Designing a minibinder against an Actinoplanes protein kinase

The target is a serine/threonine protein kinase from Actinoplanes, and the sequence used may be just one domain of it. The site takes in a long, mostly hydrophobic helix near the start of the chain, a more polar helix after it, and neighbouring strands.

Target sequence: MTTDRQRGVVLYSMAAVLLAGGAAWWLVTAPDDTKPTSQAQQWRQAAERLLPDVGTQEDGATLTLNPGAEQAISTEVSFGQYSVAMVCVGGAGSTVRVSLDNPETPDFSGIGGDSGLGMSCEQERSPETFPVQLSDALRMTVSAGQDSEVVFRYSLVRIG

The binder has 63 residues and three helices.

Starting binder sequence: DAFYRMLYLYFKSIEEMPANNGELSSKTLKELEEFAEETDDPAVLLIIAEMIFFHYLMKARNN

Predicted complex (target, then binder):
């Protein structure tokens, strides 16, 4: 009884915080009608054009990474075989490095050790696709190079 | 327990949004939609509705 009332108060407070935060974010990031589309927005549009969402995908997202940033991706999946497709778009000299953090999953790059898969992002290229065997989650780290901001997009599809 | 499931999804969503320009991953969006079909708690439904609305609002702005 009191526990249920306390849970309701918490949930409605969370809703209020989300609404206020969302409104603030929306207003602070509102585009200027007189400004051209930002480079990051253009790169996001290109990434989503190169690797569209599909209805059968287990997961997909488009990330914006500052120079030198690392972003961990962790998404829960059932045991099975999956196809990972990845694309990145960015300025001149931009790169990302993707490493697979799953301890029991084979290195998907074929490059030895902890180096992972390197990708050049300075031109719109076809997505890189590779199969992986996953037991409980896809866990990857995406590292942006130091030269410029980059957009990274991935799609995870179950194939077996 | 629905309360703890909502806490999990709430904080997962808040962690994803900064890196994704306000959008959610497709898996998180599906989990929220699934949860909305499984619950009749009005506070939970409100939070889910706000998250889904904001996701599509930001998706339209980003494209």
């Amino acid at each position: 009884m009191t526990t249920d009332r306390q849970r309701g108060v918490v949930l409605y407070s969370m809703a209020a915080v989300l609404l206020a935060g969302g409104a603030a974010w929306w207003l602070v990031t509102a585009p200027d009608d007189t400004k051209p589309t930002s480079q990051a927005q253009q790169w996001r549009q290109a990434a989503e054009r190169l690797l569209p969402d599909v209805g059968t995908q287990e997961d997909g997202a488009t990330l914006t990474l500052n120079p030198g940033a690392e972003q961990a991706i962790s998404t829960e999946v059932s045991f099975g075989q999956y196809s990972v497709a990845m694309v990145c778009v960015g300025g001149a000299g931009s790169t990302v490095r993707v490493s697979l953090d799953n301890p029991e999953t084979p290195d998907f790059s074929g490059i030895g050790g902890d180096s992972g898969l390197g990708m050049s992002c300075e031109q719109e290229r076809s997505p890189e696709t590779f199969p992986v065997q996953l037991s409980d989650a896809l866990r990857m780290t995406v590292s942006a190079g130091q030269d410029s901001e980059v957009v990274f997009r991935y799609s995870l599809v179950r194939i077996g | 327990d629905a309360f703890y499931r909502m806490l999990y999804l709430y904080f997962k969503s808040i962690e994803e949004m900064p890196a994704n320009n306000g959008e959610l991953s497709s898996k998180t969006l599906k989990e929220l939609e699934e949860f909305a079909e499984e619950t009749d708690d009005p506070a939970v439904l409100l939070i889910i509705a706000e998250m889904i609305f904001f996701h599509y609002l930001m998706k339209a702005r980003n494209n």

Every structure here, and every verdict on binding, comes from computation rather than measurement. Each variant is compared with its parent, the best design up to that point. Changes are always made in the binder.

Would you expect Pro18 to Ile, Glu34 to Lys, Pro42 to Glu and Met58 to Phe to destabilise the complex? No, the complex is predicted to be more stable, and this variant becomes the parent. In the binder's third helix, Met58 lies against target Trp26, whereas Phe58 reaches both Trp25 and Trp26. Binder Phe54 moves from Trp25 to target Leu19 and Ala23, while hydrogen bonds to target Thr64 and Gln41 are lost. Positions 18 and 42 only graze the target, and 34 makes no lasting contact. An aromatic ring plausibly suits the two tryptophans, though no change is tested alone.

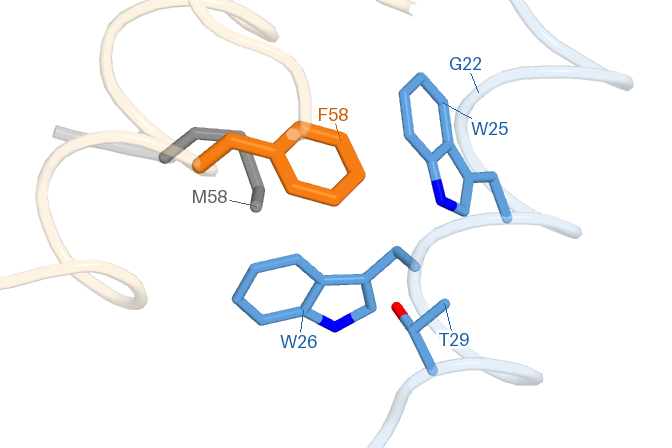
Met58 to Phe beside target Trp25 and Trp26, with the old side chain in gray, the new one in orange and the target's residues in blue. Each close-up shows one of several predicted models, with close polar atoms joined by dashes; only those that persist from model to model count as bonds in the text.

Does Lys27 to Ser undermine what the parent does well? No, it is predicted to keep pace, and the parent stays. In the second helix, serine adds a hydrogen bond to target Asp59 but gives up the lysine's contacts with target Glu76. Binder Glu31 now sits near Glu76, and repulsion between these acids may cancel the gain.

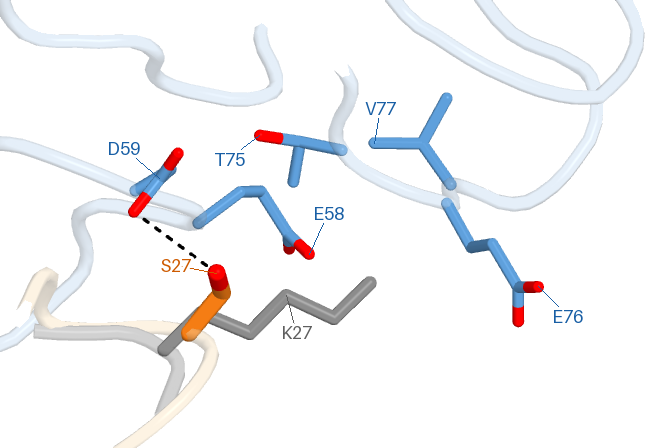
Lys27 to Ser near target Asp59 and Glu76.

How does Ala43 to Phe affect the favourability of binding? Predicted favourability goes down, so the change is dropped. Ala43, in the third helix, nestles against target Leu11 and Tyr12. The ring meets Tyr12 and Ala15 instead, and the binder shifts, losing the contacts of its Asp1 and Phe3 with target Arg7. This spot seems too tight for a large side chain.

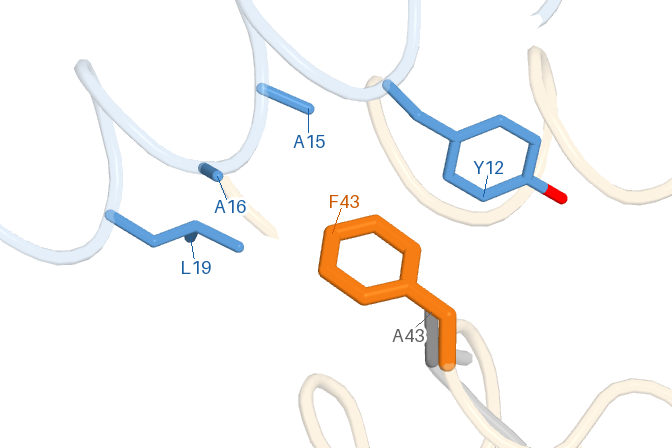
Ala43 to Phe near target Tyr12 and Ala15, with the old binder laid onto the new pose.

Is the combined effect of Tyr10 to Phe, Ile14 to Phe and Glu31 to Lys enhancing, neutral or detrimental? It is predicted to enhance affinity, and all three are carried forward. Lys31 forms a salt bridge with target Glu76, where Glu31 had no lasting contact. In the first helix, Phe10 loses the tyrosine's hydrogen bond but still rests on target Met14 and Leu18, and position 14 makes no steady contact either way. Binder Ile18 also settles onto target Trp25. The new charge pair is an appealing explanation, but the credit cannot be divided.

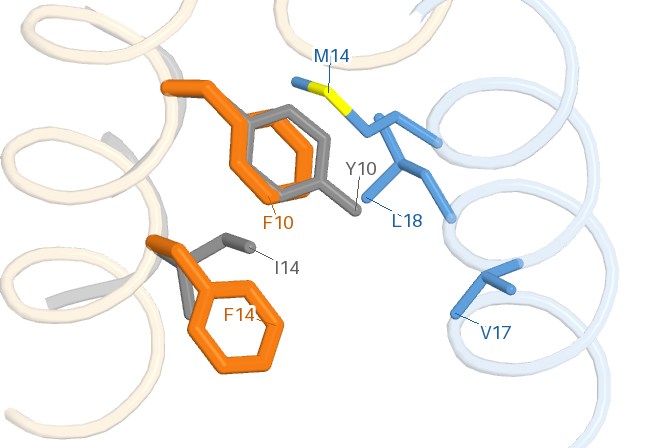
Tyr10 to Phe and Ile14 to Phe near target Met14 and Leu18.

Is the variant with Glu50 to Leu, Phe58 to His and Arg61 to Ser a better binder than the parent? No, it is predicted to be far poorer, with no reliable pose. In the parent, Glu50 lies along target Ala15, Leu18 and Leu19, and Phe58 covers the tryptophans. Arg61 rests on target Trp26 and Pro31 and hydrogen-bonds to Thr29. Serine is probably too short for that role, and histidine is more polar than phenylalanine, but any of the three could be responsible.

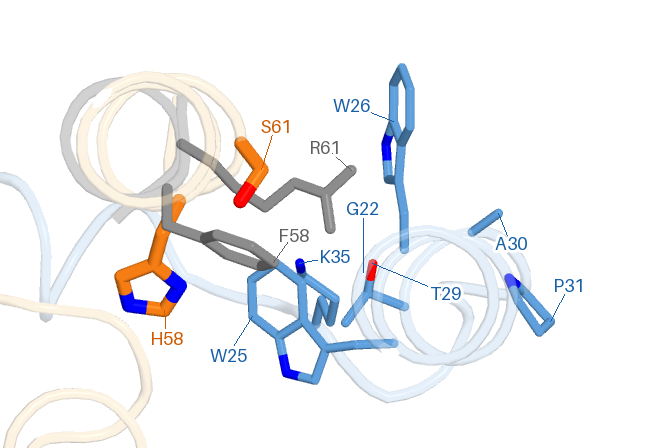
Arg61 to Ser and Phe58 to His near target Trp25, Trp26, Thr29 and Pro31.

Do Phe3 to Tyr, Ser26 to Glu, Lys27 to Ser and Asn63 to Asp tend to improve or spoil binding? They are predicted to spoil it badly, leaving the pose uncertain. The parent's Ser26 hydrogen-bonds to target Gln57, Asp59 and Gly60, and its Asn63 to target Arg44 and Glu48. Both new acids would face acidic neighbours, which may repel them. Tyr3 also brings a hydroxyl to where Phe3 meets target Arg7, Val10 and Leu11. The part played by Ser27 cannot be separated.

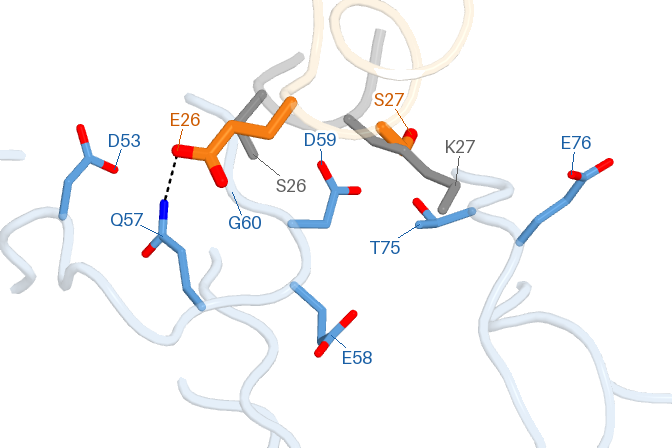
Ser26 to Glu and Lys27 to Ser near target Gln57, Asp59, Gly60 and Glu76.

Would you expect Phe11 to Ile to destabilise the complex? No, predicted stability stays about the same, and the parent is retained. Neither side chain at this first-helix position touches the target steadily, so there is probably little to gain or lose.

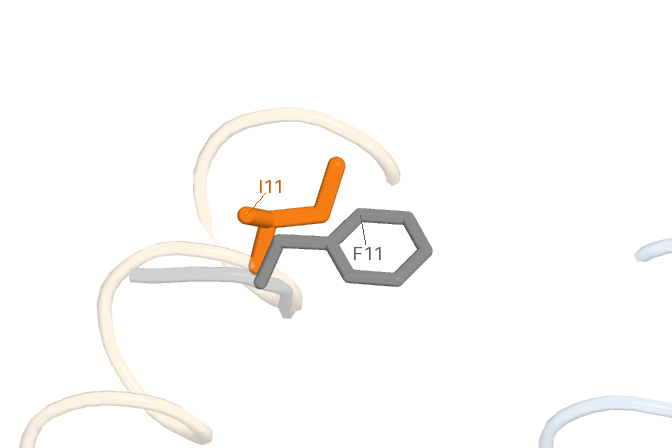
Phe11 to Ile, with no target residue close enough to be drawn.

Does Lys27 to Ser undermine the present parent? No, it is predicted to build on it, and this variant becomes the parent. As before, serine trades contacts with target Glu76 for an extra hydrogen bond to target Asp59. This time, however, binder position 31 holds a lysine that pairs with Glu76, so removing Lys27 no longer leaves two acids facing each other. That probably explains the difference, and it shows why a neutral change can be worth revisiting once its neighbours differ.

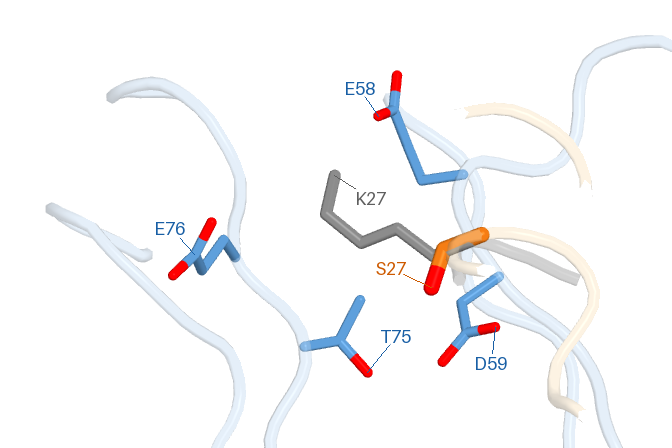
Lys27 to Ser near target Asp59 and Glu76.

How do Phe3 to Tyr, Tyr8 to Lys and Ser26 to Glu affect the favourability of binding? It falls steeply in the prediction. Tyr3 keeps target Arg7 but loses Val10 and Leu11, and Lys8 lacks the hydrogen bond that Tyr8 makes to target Glu76. Glu26 preserves most of the serine's hydrogen bonds but brings its charge close to target Asp53. Lost packing and repulsion may both contribute.

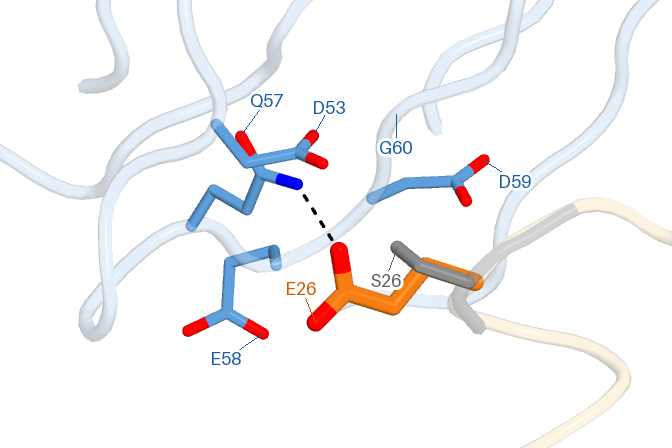
Ser26 to Glu near target Asp53, Gln57, Asp59 and Gly60.

Are Leu7 to Phe, Tyr8 to Lys and Asn63 to Asp together enhancing, neutral or detrimental? They are strongly detrimental to predicted affinity, and no dependable pose emerges. Phe7 may crowd target Met14, against which Leu7 fits, and Tyr8 is no longer there to bond with target Glu76. At the binder's tail, aspartate cannot donate a side-chain hydrogen bond to target Glu48 as asparagine can. Which matters most is unresolved.

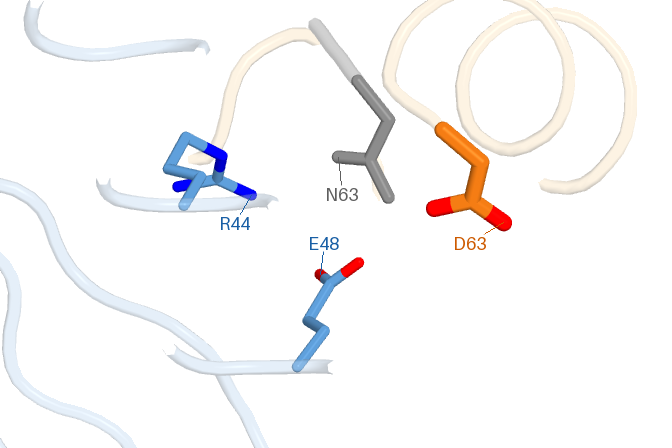
Asn63 to Asp near target Arg44 and Glu48.

Do Tyr4 to Glu, Glu23 to Met and Lys30 to Trp make a better binder? No, the variant is expected to bind far more weakly. Glu23, in the loop after the first helix, forms a salt bridge with target Arg44, and Lys30 hydrogen-bonds to the backbone of target Gln57. Tyr4 only brushes the target. None of the replacements makes a lasting contact, which suggests that hydrophobic bulk is a poor substitute for these polar links.

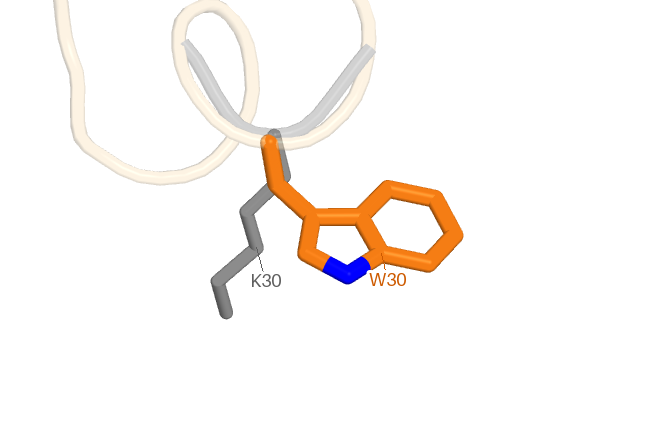
Lys30 to Trp, with the old binder laid onto the new pose and no target residue close enough to be drawn.

Does Leu7 to Arg tend to improve or spoil binding? It spoils predicted binding severely. Leu7 lies against target Met14, but arginine finds no steady partner. Binder Phe3 also loses target Val10 and Leu11, and the salt bridge from binder Asp1 to target Arg7 disappears. A charged group appears to unsettle this whole hydrophobic patch, and new contacts from binder Phe14 do not make up for it.

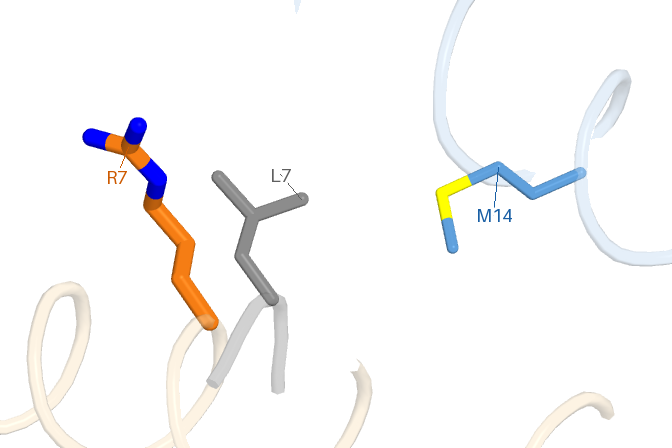
Leu7 to Arg beside target Met14.

Would you expect Phe3 to Ile to destabilise the complex? Yes, the modelled complex is less stable. Phe3 spans target Arg7, Val10 and Leu11, while isoleucine holds none of them. Binder Met6 and Leu7 lose their contacts too, and binder Asp41 replaces Asp1 as the partner of Arg7. Being hydrophobic is apparently not enough here, and the ring's broad shape probably matters.

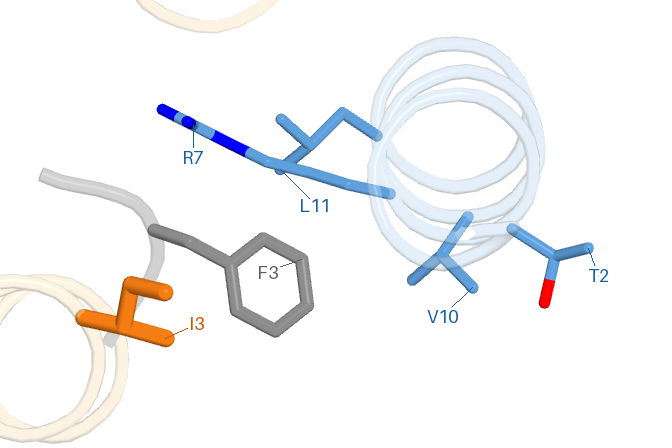
Phe3 to Ile near target Arg7, Val10 and Leu11.

Do Tyr4 to Phe, Phe10 to Leu, Gly22 to Ala and Leu46 to Val undermine the parent? Yes, they are predicted to weaken binding greatly. Leu10 keeps target Met14 but not Leu18, and Val46 only skims target Ala15, where Leu46 covers both Tyr12 and Ala15. Ala22 gains a firmer contact with target Trp25, Phe4 stays marginal, and binder Lys31 loses its salt bridge. The two shortened side chains may leave gaps, although neither is tested alone.

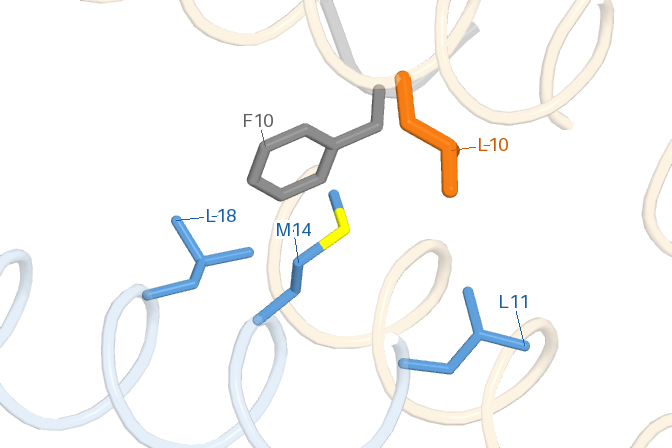
Phe10 to Leu near target Leu11, Met14 and Leu18.

How do Phe3 to Leu, Tyr8 to Ile, Lys59 to Arg and Asn62 to Asp affect the favourability of binding? Computed favourability drops sharply, and the binder cannot be placed reliably. The variant removes the ring at position 3 and the hydroxyl that bonds to target Glu76. It also alters Lys59, which pairs with target Glu48, and Asn62, which rests on target Arg44. Those last two changes look chemically reasonable, so the first helix is a plausible but unproven source of the loss.

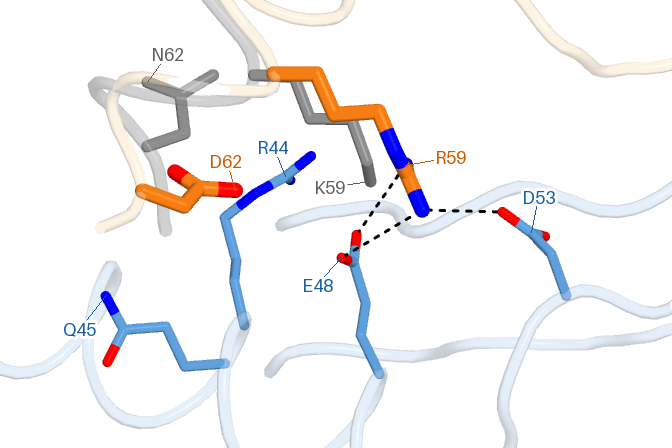
Asn62 to Asp and Lys59 to Arg near target Arg44 and Glu48.

Are Phe3 to Leu, Leu46 to Lys and Arg61 to Lys enhancing, neutral or detrimental? The prediction is strongly detrimental. Leu3 makes no lasting contact, and binder Asp1, Met6 and Leu7 lose their partners, much as with Ile3. Lys46 still lies on target Tyr12 and Ala15 but brings a charge to a nonpolar surface. Lys61 keeps target Trp26 and Thr29 while losing Ala30 and Pro31. These costs may add up.

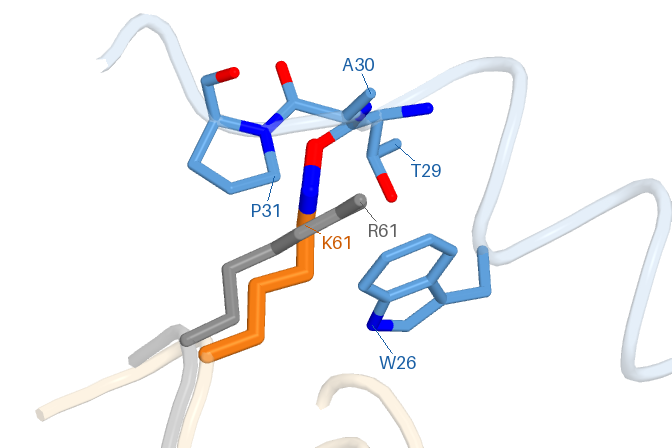
Arg61 to Lys near target Trp26, Thr29, Ala30 and Pro31.

Is the variant with Val44 to Thr, Leu46 to Tyr, Glu50 to Arg and Met51 to Arg a better binder? No, it is predicted to be much poorer, with no trustworthy pose. In the parent, Val44 grazes target Leu11, while the other three line the target helix from Tyr12 to Leu19. Two arginines would face a surface with no acid to pair with, and tyrosine adds bulk, so a poor fit is a reasonable inference.

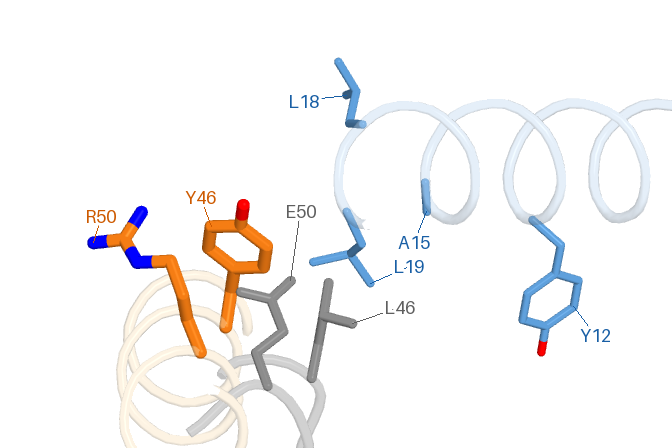
Glu50 to Arg and Leu46 to Tyr near target Tyr12, Ala15, Leu18 and Leu19.

Do Lys30 to Glu, Ala43 to Glu and Ile47 to Phe tend to improve or spoil binding? They are expected to spoil it badly, and the pose is unresolved. Glutamate cannot donate the lysine's hydrogen bond to target Gln57. Glu43 adds size and charge where phenylalanine already seemed too large, and Phe47 may crowd target Leu11, Met14 and Ala15, which Ile47 fits against. The individual effects remain unknown.

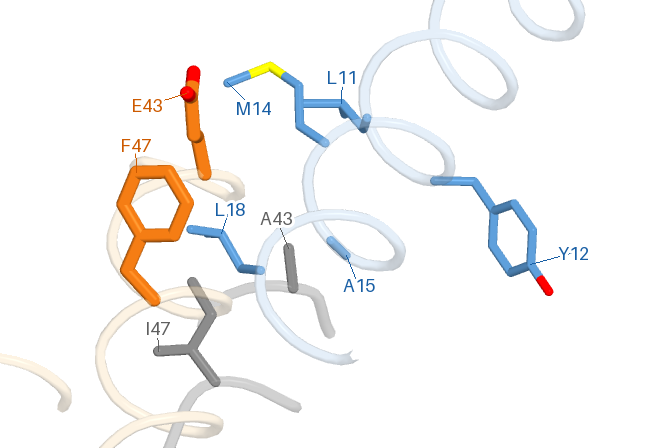
Ile47 to Phe and Ala43 to Glu near target Leu11, Tyr12, Met14 and Ala15.

The best design overall is the one made by the second test of Lys27 to Ser. It also carries Tyr10 to Phe, Ile14 to Phe, Pro18 to Ile, Glu31 to Lys, Glu34 to Lys, Pro42 to Glu and Met58 to Phe. It is predicted to bind far better than the starting design, and its interface is modelled with confidence.

Final binder sequence: DAFYRMLYLFFKSFEEMIANNGELSSSTLKKLEKFAEETDDEAVLLIIAEMIFFHYLFKARNN

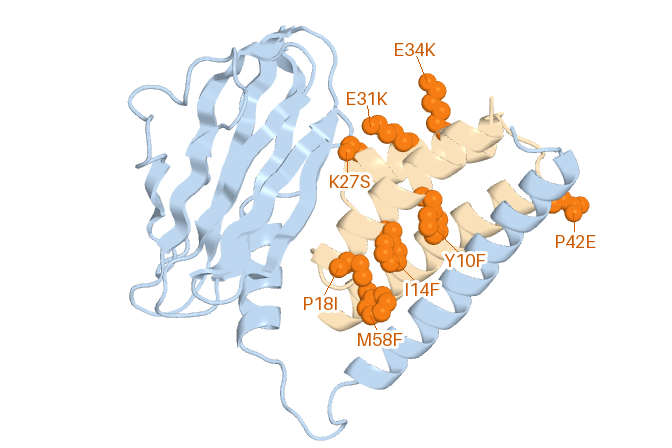
The whole final complex, with the target in pale blue, the binder in pale orange and the side chains that differ from the start as orange spheres.

Against this target, the predictions favour close, mostly nonpolar packing along the long helix. Single changes give the clearest support to binder Phe3 over target Arg7, Val10 and Leu11, to Leu7 on Met14, and to a small Ala43 against Leu11 and Tyr12. Grouped changes suggest keeping binder Phe10, Leu46, Ile47, Glu50 and Met51 along the same helix, an aromatic Phe58 on the tryptophans, and the long Arg61 at the helix end.

On the polar part of the site, the predictions favour hydrogen bonding and matched charges: binder Ser26 and Ser27 at target Asp59, with Lys31 and Tyr8 at Glu76, Lys30 at Gln57, Glu23 at Arg44, and Lys59 and Asn63 at Glu48. They argue against bulk at position 43, losing the phenylalanine at position 3, adding charge against the hydrophobic helix and, more tentatively, placing new acids beside the target's own.